The target was rubredoxin, a small protein. Its binding site combined a helix near the end of the chain, a neighbouring hydrophobic patch and a loop rich in charged residues.

Target sequence: MTELNFQCKKCGREFDCEVGKISFPIEEDRPRFEKDIACPRCGILSMDEVWLTELGQTQLGAVFMSAE

The starting binder was an antibody Fv: VH: QVQLVESGGGVVRPGRSLRLSCAASGFTSSSYRSNWVRQAPGKGLEWVAYINHKGNRKYYRDSVKGRFTISRDDSKNTLYLQMNSLRTEDTAVYYCARLYIEVDEETKKVEFKYVWGLGTTVTVSS VL: DIVMTQSPLSLSVTPGEPASISCRSSQSLLLKGWVNFLDWYLQKPGHSPQLLIYLASKRASGVPDRFSGSGSGTEYTLKISRVEAEDVGVYYCMQTRQFPYTFGQGTKLEIK

This is the structural model for those sequences.
Amino acid sequence: MTELNFQCKKCGREFDCEVGKISFPIEEDRPRFEKDIACPRCGILSMDEVWLTELGQTQLGAVFMSAE
Amino acid sequence: QVQLVESGGGVVRPGRSLRLSCAASGFTSSSYRSNWVRQAPGKGLEWVAYINHKGNRKYYRDSVKGRFTISRDDSKNTLYLQMNSLRTEDTAVYYCARLYIEVDEETKKVEFKYVWGLGTTVTVSS
Amino acid sequence: DIVMTQSPLSLSVTPGEPASISCRSSQSLLLKGWVNFLDWYLQKPGHSPQLLIYLASKRASGVPDRFSGSGSGTEYTLKISRVEAEDVGVYYCMQTRQFPYTFGQGTKLEIK
């Protein structure tokens, strides 16, 4: 179970979200999350409605390197 | 703090074997990934091999595949590089490097920490 | 293999002046639009390499804040806001996006 730190593009809130298993399908432009991204204020967000914070980027980088 | 010390380098003729060791001390984390990186005299850095934290995934640069084997012995906190069928182009200083990914559970801060050894010299000449 | 190309290969800087080093990759180092797998190292004369920057822009622990990294995709920059005598050595970029991991050819920084 993996938690990532996001920033919501709609409200600007930084939040932690448990996304479950993360995979990196070769033919897709984005990582695949087992669970939806949900902002505490705005609800479910698409990938285009969030940024990863600097912490979130480091967390995702660590997940990718662990899968190698 | 973690310290890495390589050993096992030397001068050998082509076709012979050497086994490099990289011993760690001051270790505070059990989860790390390891690389061997080499540097020929007067040249830049060149990645050689990788082994993951579990030891079940290994990768090699093409020029050493089938000749070099990376391994780890966690009971001795030691990384190895078995180098067979050595060639003159394998002449280099060999470094071990460990990547530790540390997570502070209270702050969620994540840091990448790379620790490099001092290097051991391998010279392959006729 | 991903080819890493550094520019310049040699740089002579007056103490206190800024320095900038570029690194280009033959393929994108950006993982799925979010994470750039590009590290910067300094190898001081007679020493092992030391990490300066990881994931393109993250400063390693203990590295002075005069060092900064930027860039994305295929182009990356290391900047030193004010060069000091201790910054002398060879700078390498390295990609860890995919195996085999590869380094740039190095940039030698000297004090003028």

Residues are numbered sequentially along each chain. Binder residues are marked heavy-chain or light-chain, and unmarked residues are the target's. All structures and binding effects described here were computed, and none was measured.

In the starting design, light-chain W34 lay against P31, F33, M47, V50, L52 and L60. Heavy-chain CDR3 covered the helix from T58 to M65, while heavy-chain R33 and light-chain F37 also converged on M65. Each trial was made from, and compared with, the best design so far, called the template.

Trial 1 combined heavy-chain Y50R with light-chain V35F and R97G, and ranked far lower. Light-chain V35 had rested on Q57 and L60, whereas the other two positions only grazed the target. A phenyl ring may have been too bulky against the helix, but the variant gave no reliable bound structure to check.

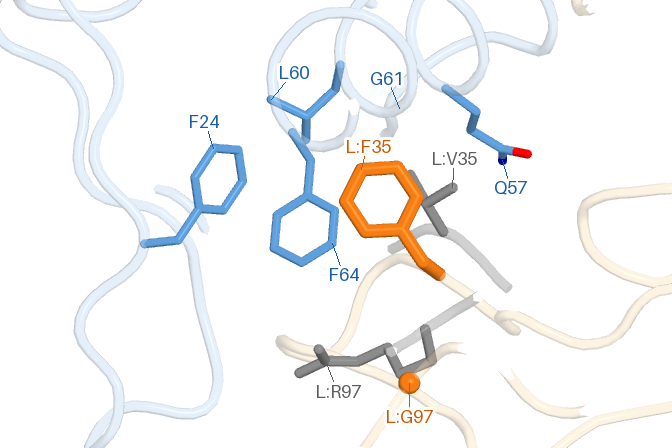
Light-chain V35F and R97G near Q57, L60 and F64, with old side chains in gray, new ones in orange and target residues in blue. Throughout, dashed lines are the polar contacts of just the one model drawn; the discussion ignores those that don't recur across predictions.

In trial 2, heavy-chain K108G with light-chain G33K was predicted to be strongly deleterious. Glycine could not preserve the salt bridge from heavy-chain K108 to E3, and may also have loosened CDR3. Light-chain G33 had made no consistent contact. The new pose was uncertain, so neither substitution could be singled out.

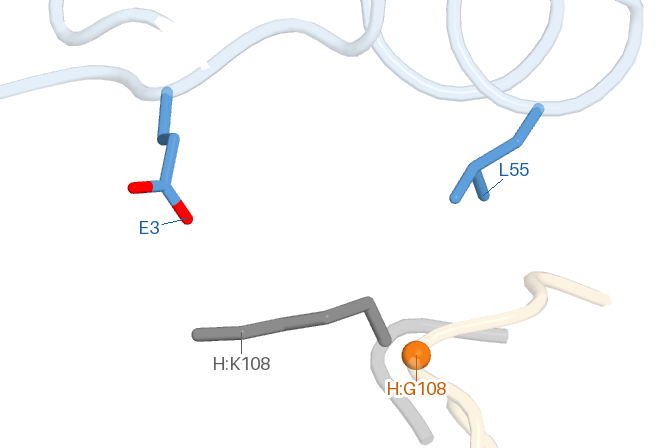
Heavy-chain K108G near E3 and L55, with the variant laid onto the template's pose.

Trial 3 paired heavy-chain K54L with light-chain G33K and gave a much poorer predicted binder. Neither original residue had engaged the target steadily, and the variant could not be placed with confidence. The contacts did not explain this loss.

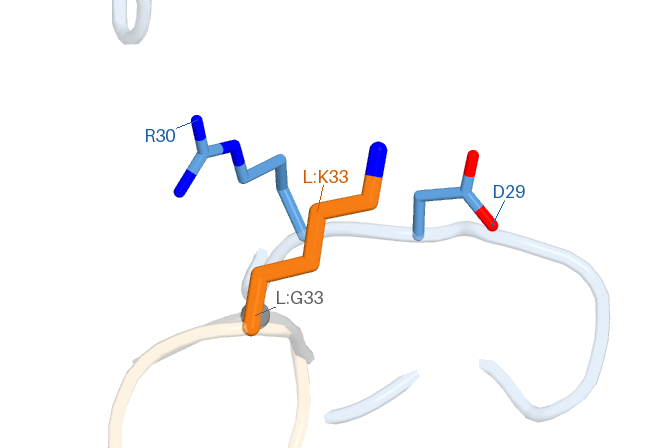
Light-chain G33K beside D29 and R30.

Heavy-chain H53R and K108G, together with light-chain K58N, ranked far lower in trial 4. The lysine that paired with E3 was again removed, as was light-chain K58, which had hydrogen-bonded to Q57. Heavy-chain H53 had only brushed S66. Shortening both lysines plausibly cost polar contacts, although no dependable pose emerged.

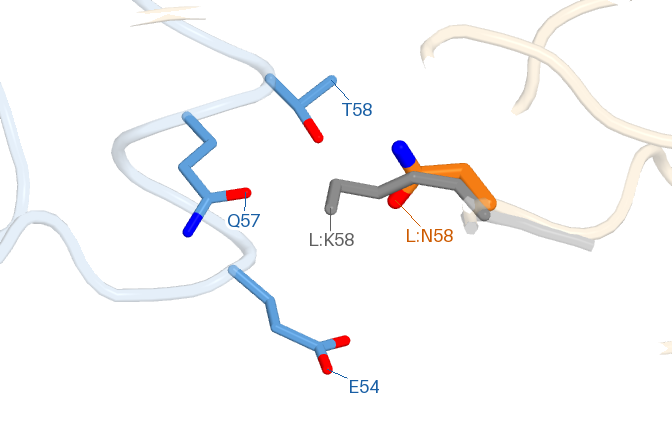
Light-chain K58N near E54, Q57 and T58, with the variant superimposed on the template's pose.

Trial 5, heavy-chain K109F with light-chain W34N, was predicted to be highly deleterious and left the binding mode unresolved. Heavy-chain K109 had scarcely reached L55, but light-chain W34 had spanned the hydrophobic patch. A small, polar asparagine cannot cover that surface as an indole does, which made it the likelier cause.

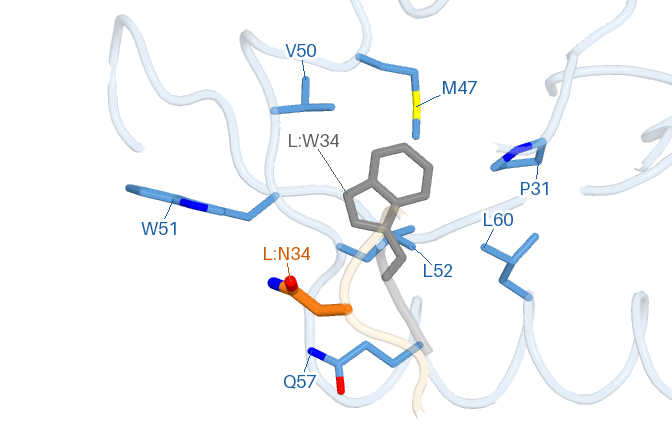
Light-chain W34N among P31, M47, V50, L52 and L60.

Trial 6 introduced heavy-chain N52S and R57K with light-chain F37I, and ranked lower. Both new heavy-chain residues hydrogen-bonded to E68, the lysine to its backbone. However, light-chain I37 kept only F64 from the phenylalanine's footprint on G61, F64 and M65. Light-chain L31 gained contact with L60, and light-chain K58 lost its bond to Q57. In this template, the gains apparently did not offset the losses.

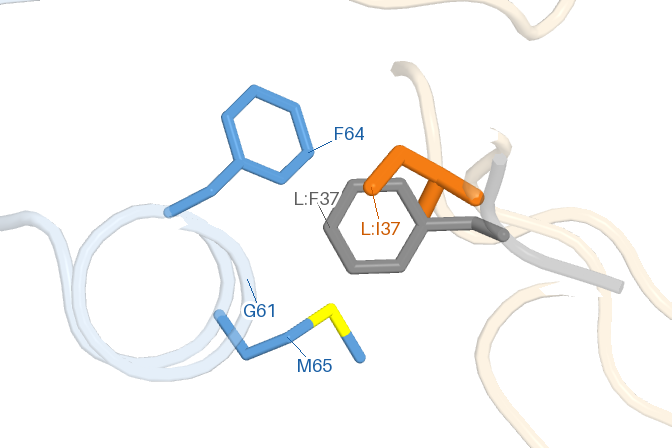
Light-chain F37I beside G61, F64 and M65.

In trial 7, heavy-chain N56S and light-chain R97L produced a better predicted binder. Light-chain L97 settled against F64, which the arginine had only skimmed, while heavy-chain position 56 had no steady contact before or after. Matching an aromatic surface with a nonpolar side chain was the more apparent explanation, though it was not tested alone. Both substitutions entered the template.

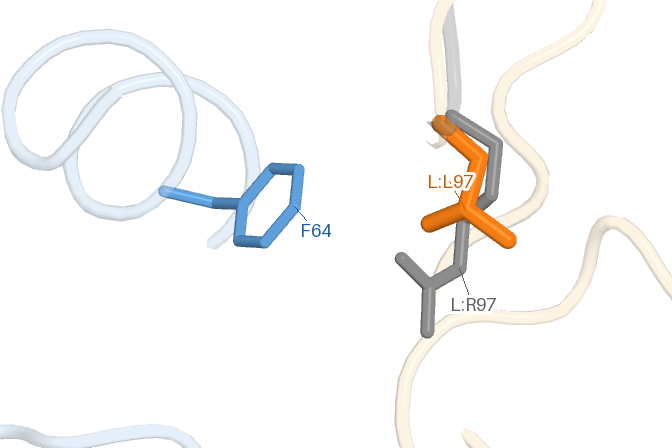
Light-chain R97L beside F64.

Trial 8 tested heavy-chain R33Y with light-chain F99Y, and the pair ranked far lower. Heavy-chain R33 had both lain along M65 and hydrogen-bonded to its backbone, whereas light-chain F99 had hardly met E68. A rigid tyrosine may have been unable to fill the arginine's double role, but the modelled complex was too uncertain to tell.

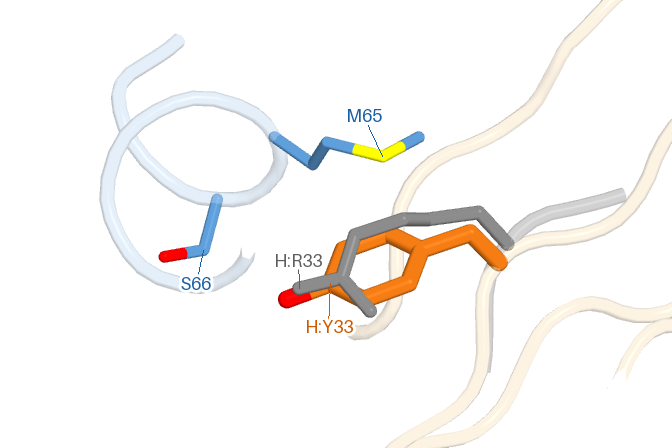
Heavy-chain R33Y near M65 and S66.

Heavy-chain N52D and R57Y, in trial 9, were predicted to be strongly deleterious. Both original residues had sat loosely by E68, the last residue of the target sequence. Adding a carboxylate while removing a positive charge probably made this loop less hospitable to the glutamate, though there was no trustworthy pose to confirm it.

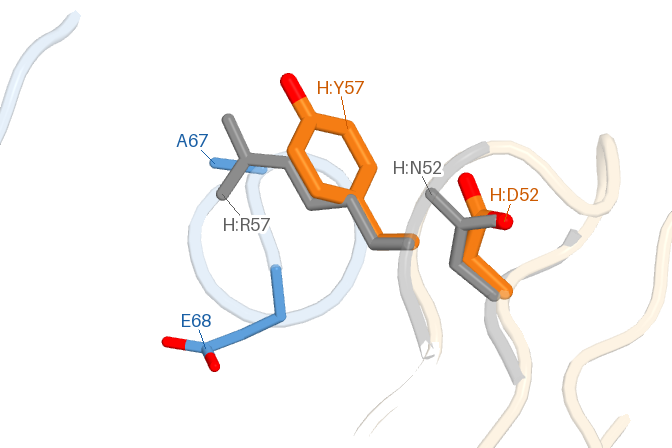
Heavy-chain N52D and R57Y near A67 and E68, with the variant overlaid on the template's pose.

Trial 10 combined heavy-chain R57K with light-chain K32M and V35I, giving a far poorer predicted binder with no well-defined placement. Light-chain K32 had nestled among F24, D29, R30 and P31, hydrogen-bonding to the backbones of P25 and E28. A methionine side chain offers similar length but cannot donate those bonds. Extra bulk at light-chain position 35, against Q57 and L60, might also have mattered; heavy-chain R57 had made only marginal contact.

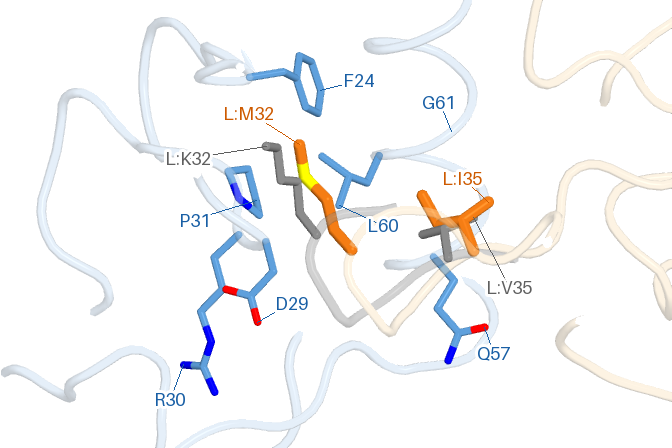
Light-chain K32M and V35I near F24, D29, R30, P31, Q57 and L60.

With heavy-chain K109F and light-chain L97F, trial 11 ranked lower. Heavy-chain position 109 remained at the fringe of L55, and light-chain F97 made less contact with F64 than leucine had, suggesting that fit mattered more there than size. Heavy-chain L99 also lost its packing on M65, although heavy-chain R57 gained a hydrogen bond to the E68 backbone.

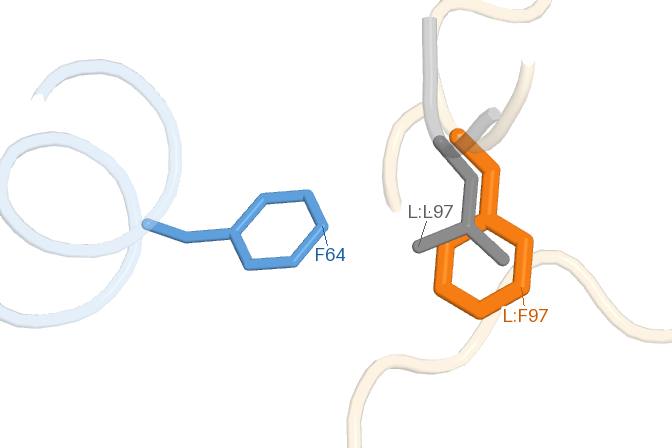
Light-chain L97F beside F64.

Trial 12 brought together heavy-chain H53R and light-chain G33K and was predicted to be beneficial. Light-chain K33 lay against D29 and R30, which glycine had barely reached, despite the nearby positive charge of R30. Light-chain W34 added contact with R30, and light-chain K58 formed a salt bridge with E54. Heavy-chain position 53 had no steady contact either way. Both substitutions were carried forward, so their earlier poor showings apparently depended on the accompanying changes or the template.

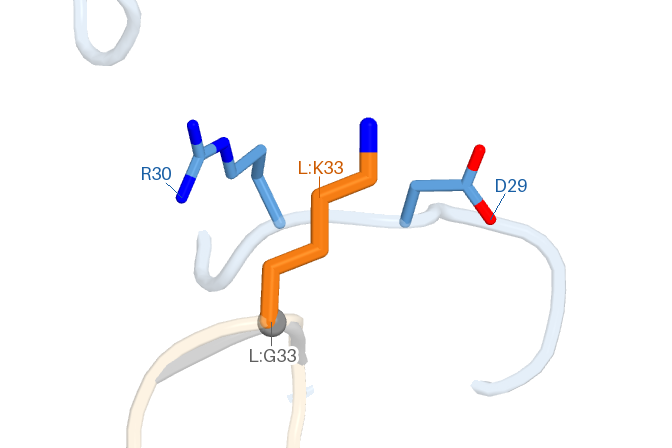
Light-chain G33K with D29 and R30.

In trial 13, heavy-chain R57K with light-chain T96S was predicted to be neutral, and the template was kept. The lysine preserved the hydrogen bond to the E68 backbone, though not the arginine's packing. Light-chain T96 had only grazed F64 and M65, and serine still grazed M65, so little seemed to depend on the missing methyl group.

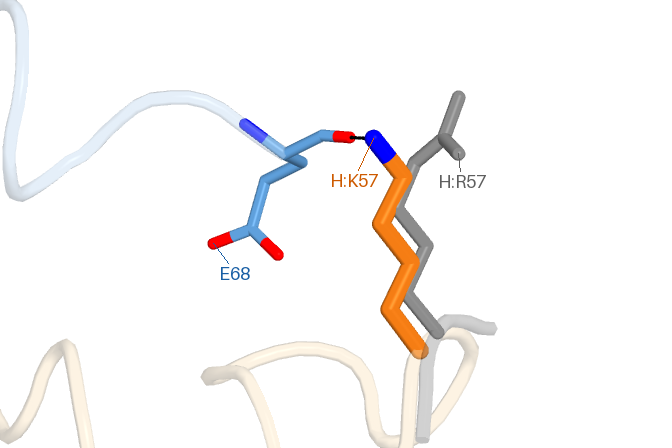
Heavy-chain R57K beside E68.

Trial 14, heavy-chain N52S and K54L with light-chain F37I, ranked higher and became the template. Previously loose or absent contacts with E68 firmed up: heavy-chain S52 and S56 hydrogen-bonded to it, and heavy-chain L54 packed against it and added a bond from its own backbone. Light-chain I37 gave up G61 but, unlike in trial 6, held both F64 and M65. Light-chain K58 again lost its bond to Q57. The network around E68 plausibly outweighed these losses, though no substitution was isolated.

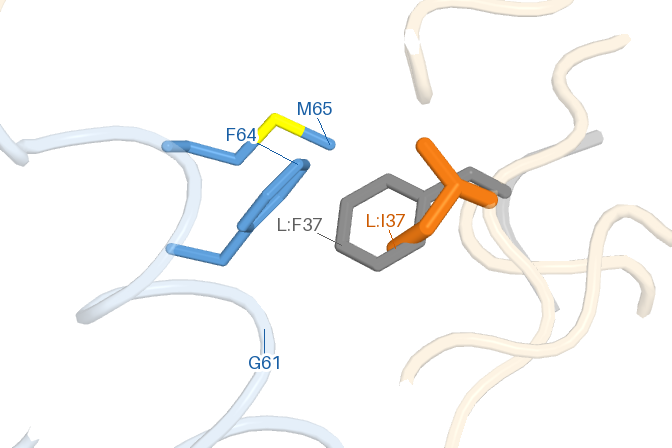
Light-chain F37I with G61, F64 and M65.

Heavy-chain R33W and G55K with light-chain L31Q made trial 15 a much poorer predicted binder, without a credible pose. Tryptophan replaced the arginine that held M65, lysine added bulk close to E68, and glutamine put a polar group where leucine had touched F24 and F64. Any of these could have contributed.

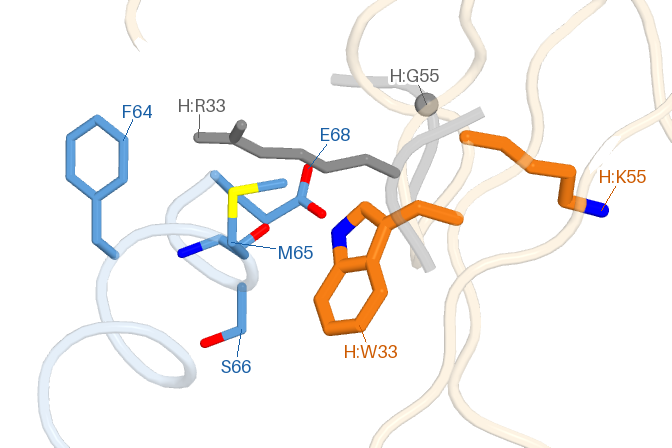
Heavy-chain R33W and G55K near F64, M65, S66 and E68.

Trial 16 combined the reversions heavy-chain L54K and light-chain K33G with light-chain K58R, and ranked about level with the template, which stayed. Heavy-chain K54 kept the leucine's contacts with E68, as might be expected for a hydrogen bond made by the backbone. Light-chain R58 retained the E54 salt bridge and contact with T58. Light-chain G33 surrendered packing on D29 and R30 and a salt bridge to D29, perhaps offset by relief of repulsion from R30.

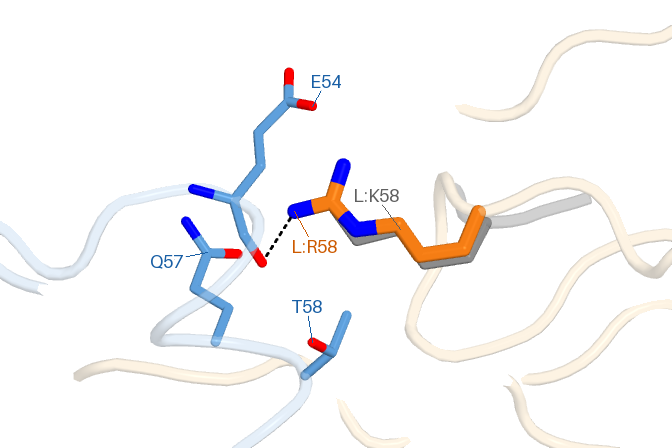
Light-chain K58R near E54, Q57 and T58.

In trial 17, light-chain K32Q and V35Q were predicted to be strongly deleterious. Light-chain Q32 kept the lysine's contacts and added a hydrogen bond to the R30 backbone. Light-chain Q35 stayed on L60 and bonded to the backbones of Q57 and G61, while heavy-chain R33 gained a bond to that of F64. However, light-chain K33, L55 and L97 lost their packing on R30, T58 and F64, respectively. The extra bonds may not have repaid the lost packing, the missing charge beside an acidic loop and the cost of burying an amide.

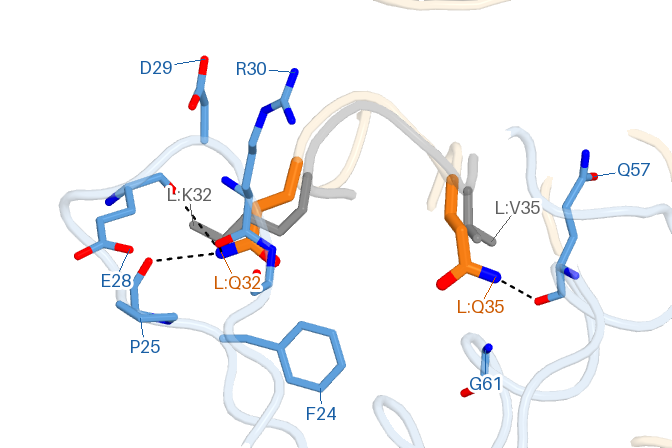
Light-chain K32Q and V35Q near P25, E28, D29, R30, Q57 and G61.

The best design overall came from trial 14 and was a far better predicted binder than the start, with a confidently modelled interface. It carried heavy-chain N52S, H53R, K54L and N56S, and light-chain G33K, F37I and R97L.

Final sequence: VH: QVQLVESGGGVVRPGRSLRLSCAASGFTSSSYRSNWVRQAPGKGLEWVAYISRLGSRKYYRDSVKGRFTISRDDSKNTLYLQMNSLRTEDTAVYYCARLYIEVDEETKKVEFKYVWGLGTTVTVSS VL: DIVMTQSPLSLSVTPGEPASISCRSSQSLLLKKWVNILDWYLQKPGHSPQLLIYLASKRASGVPDRFSGSGSGTEYTLKISRVEAEDVGVYYCMQTLQFPYTFGQGTKLEIK

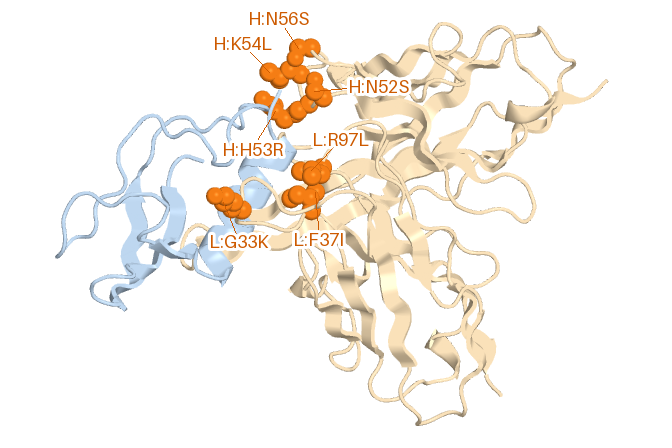
The final complex, with the target in pale blue, the binder in pale orange and side chains that differ from the start as orange spheres.

Taken together, the predictions favored a nonpolar centre with polar contacts around it. That meant a large aromatic at light-chain 34 over the hydrophobic patch, and aliphatic residues at light-chain 31, 35, 37 and 97 against F24, L60, F64 and M65. Heavy-chain L99, I101, V110 and F112 covered the helix, though they were never varied. Around this centre, the models favored arginine at heavy-chain 33 for M65, lysine at light-chain 32 for the charged loop, lysine at heavy-chain 108 for E3 and D16, and either basic residue at light-chain 58 for E54. E68 was best accommodated by serines at heavy-chain 52 and 56, the backbone of heavy-chain 53 and 54, and a basic residue at heavy-chain 57.

The predictions disfavored designs with polar replacements at light-chain 31, 34 or 35, larger residues at light-chain 35, aromatics at heavy-chain 33 or light-chain 97, loss of the lysine at light-chain 32 or heavy-chain 108, or negative charge beside E68. Because substitutions always came in groups, and some fared differently in another setting, each of these preferences remained an inference.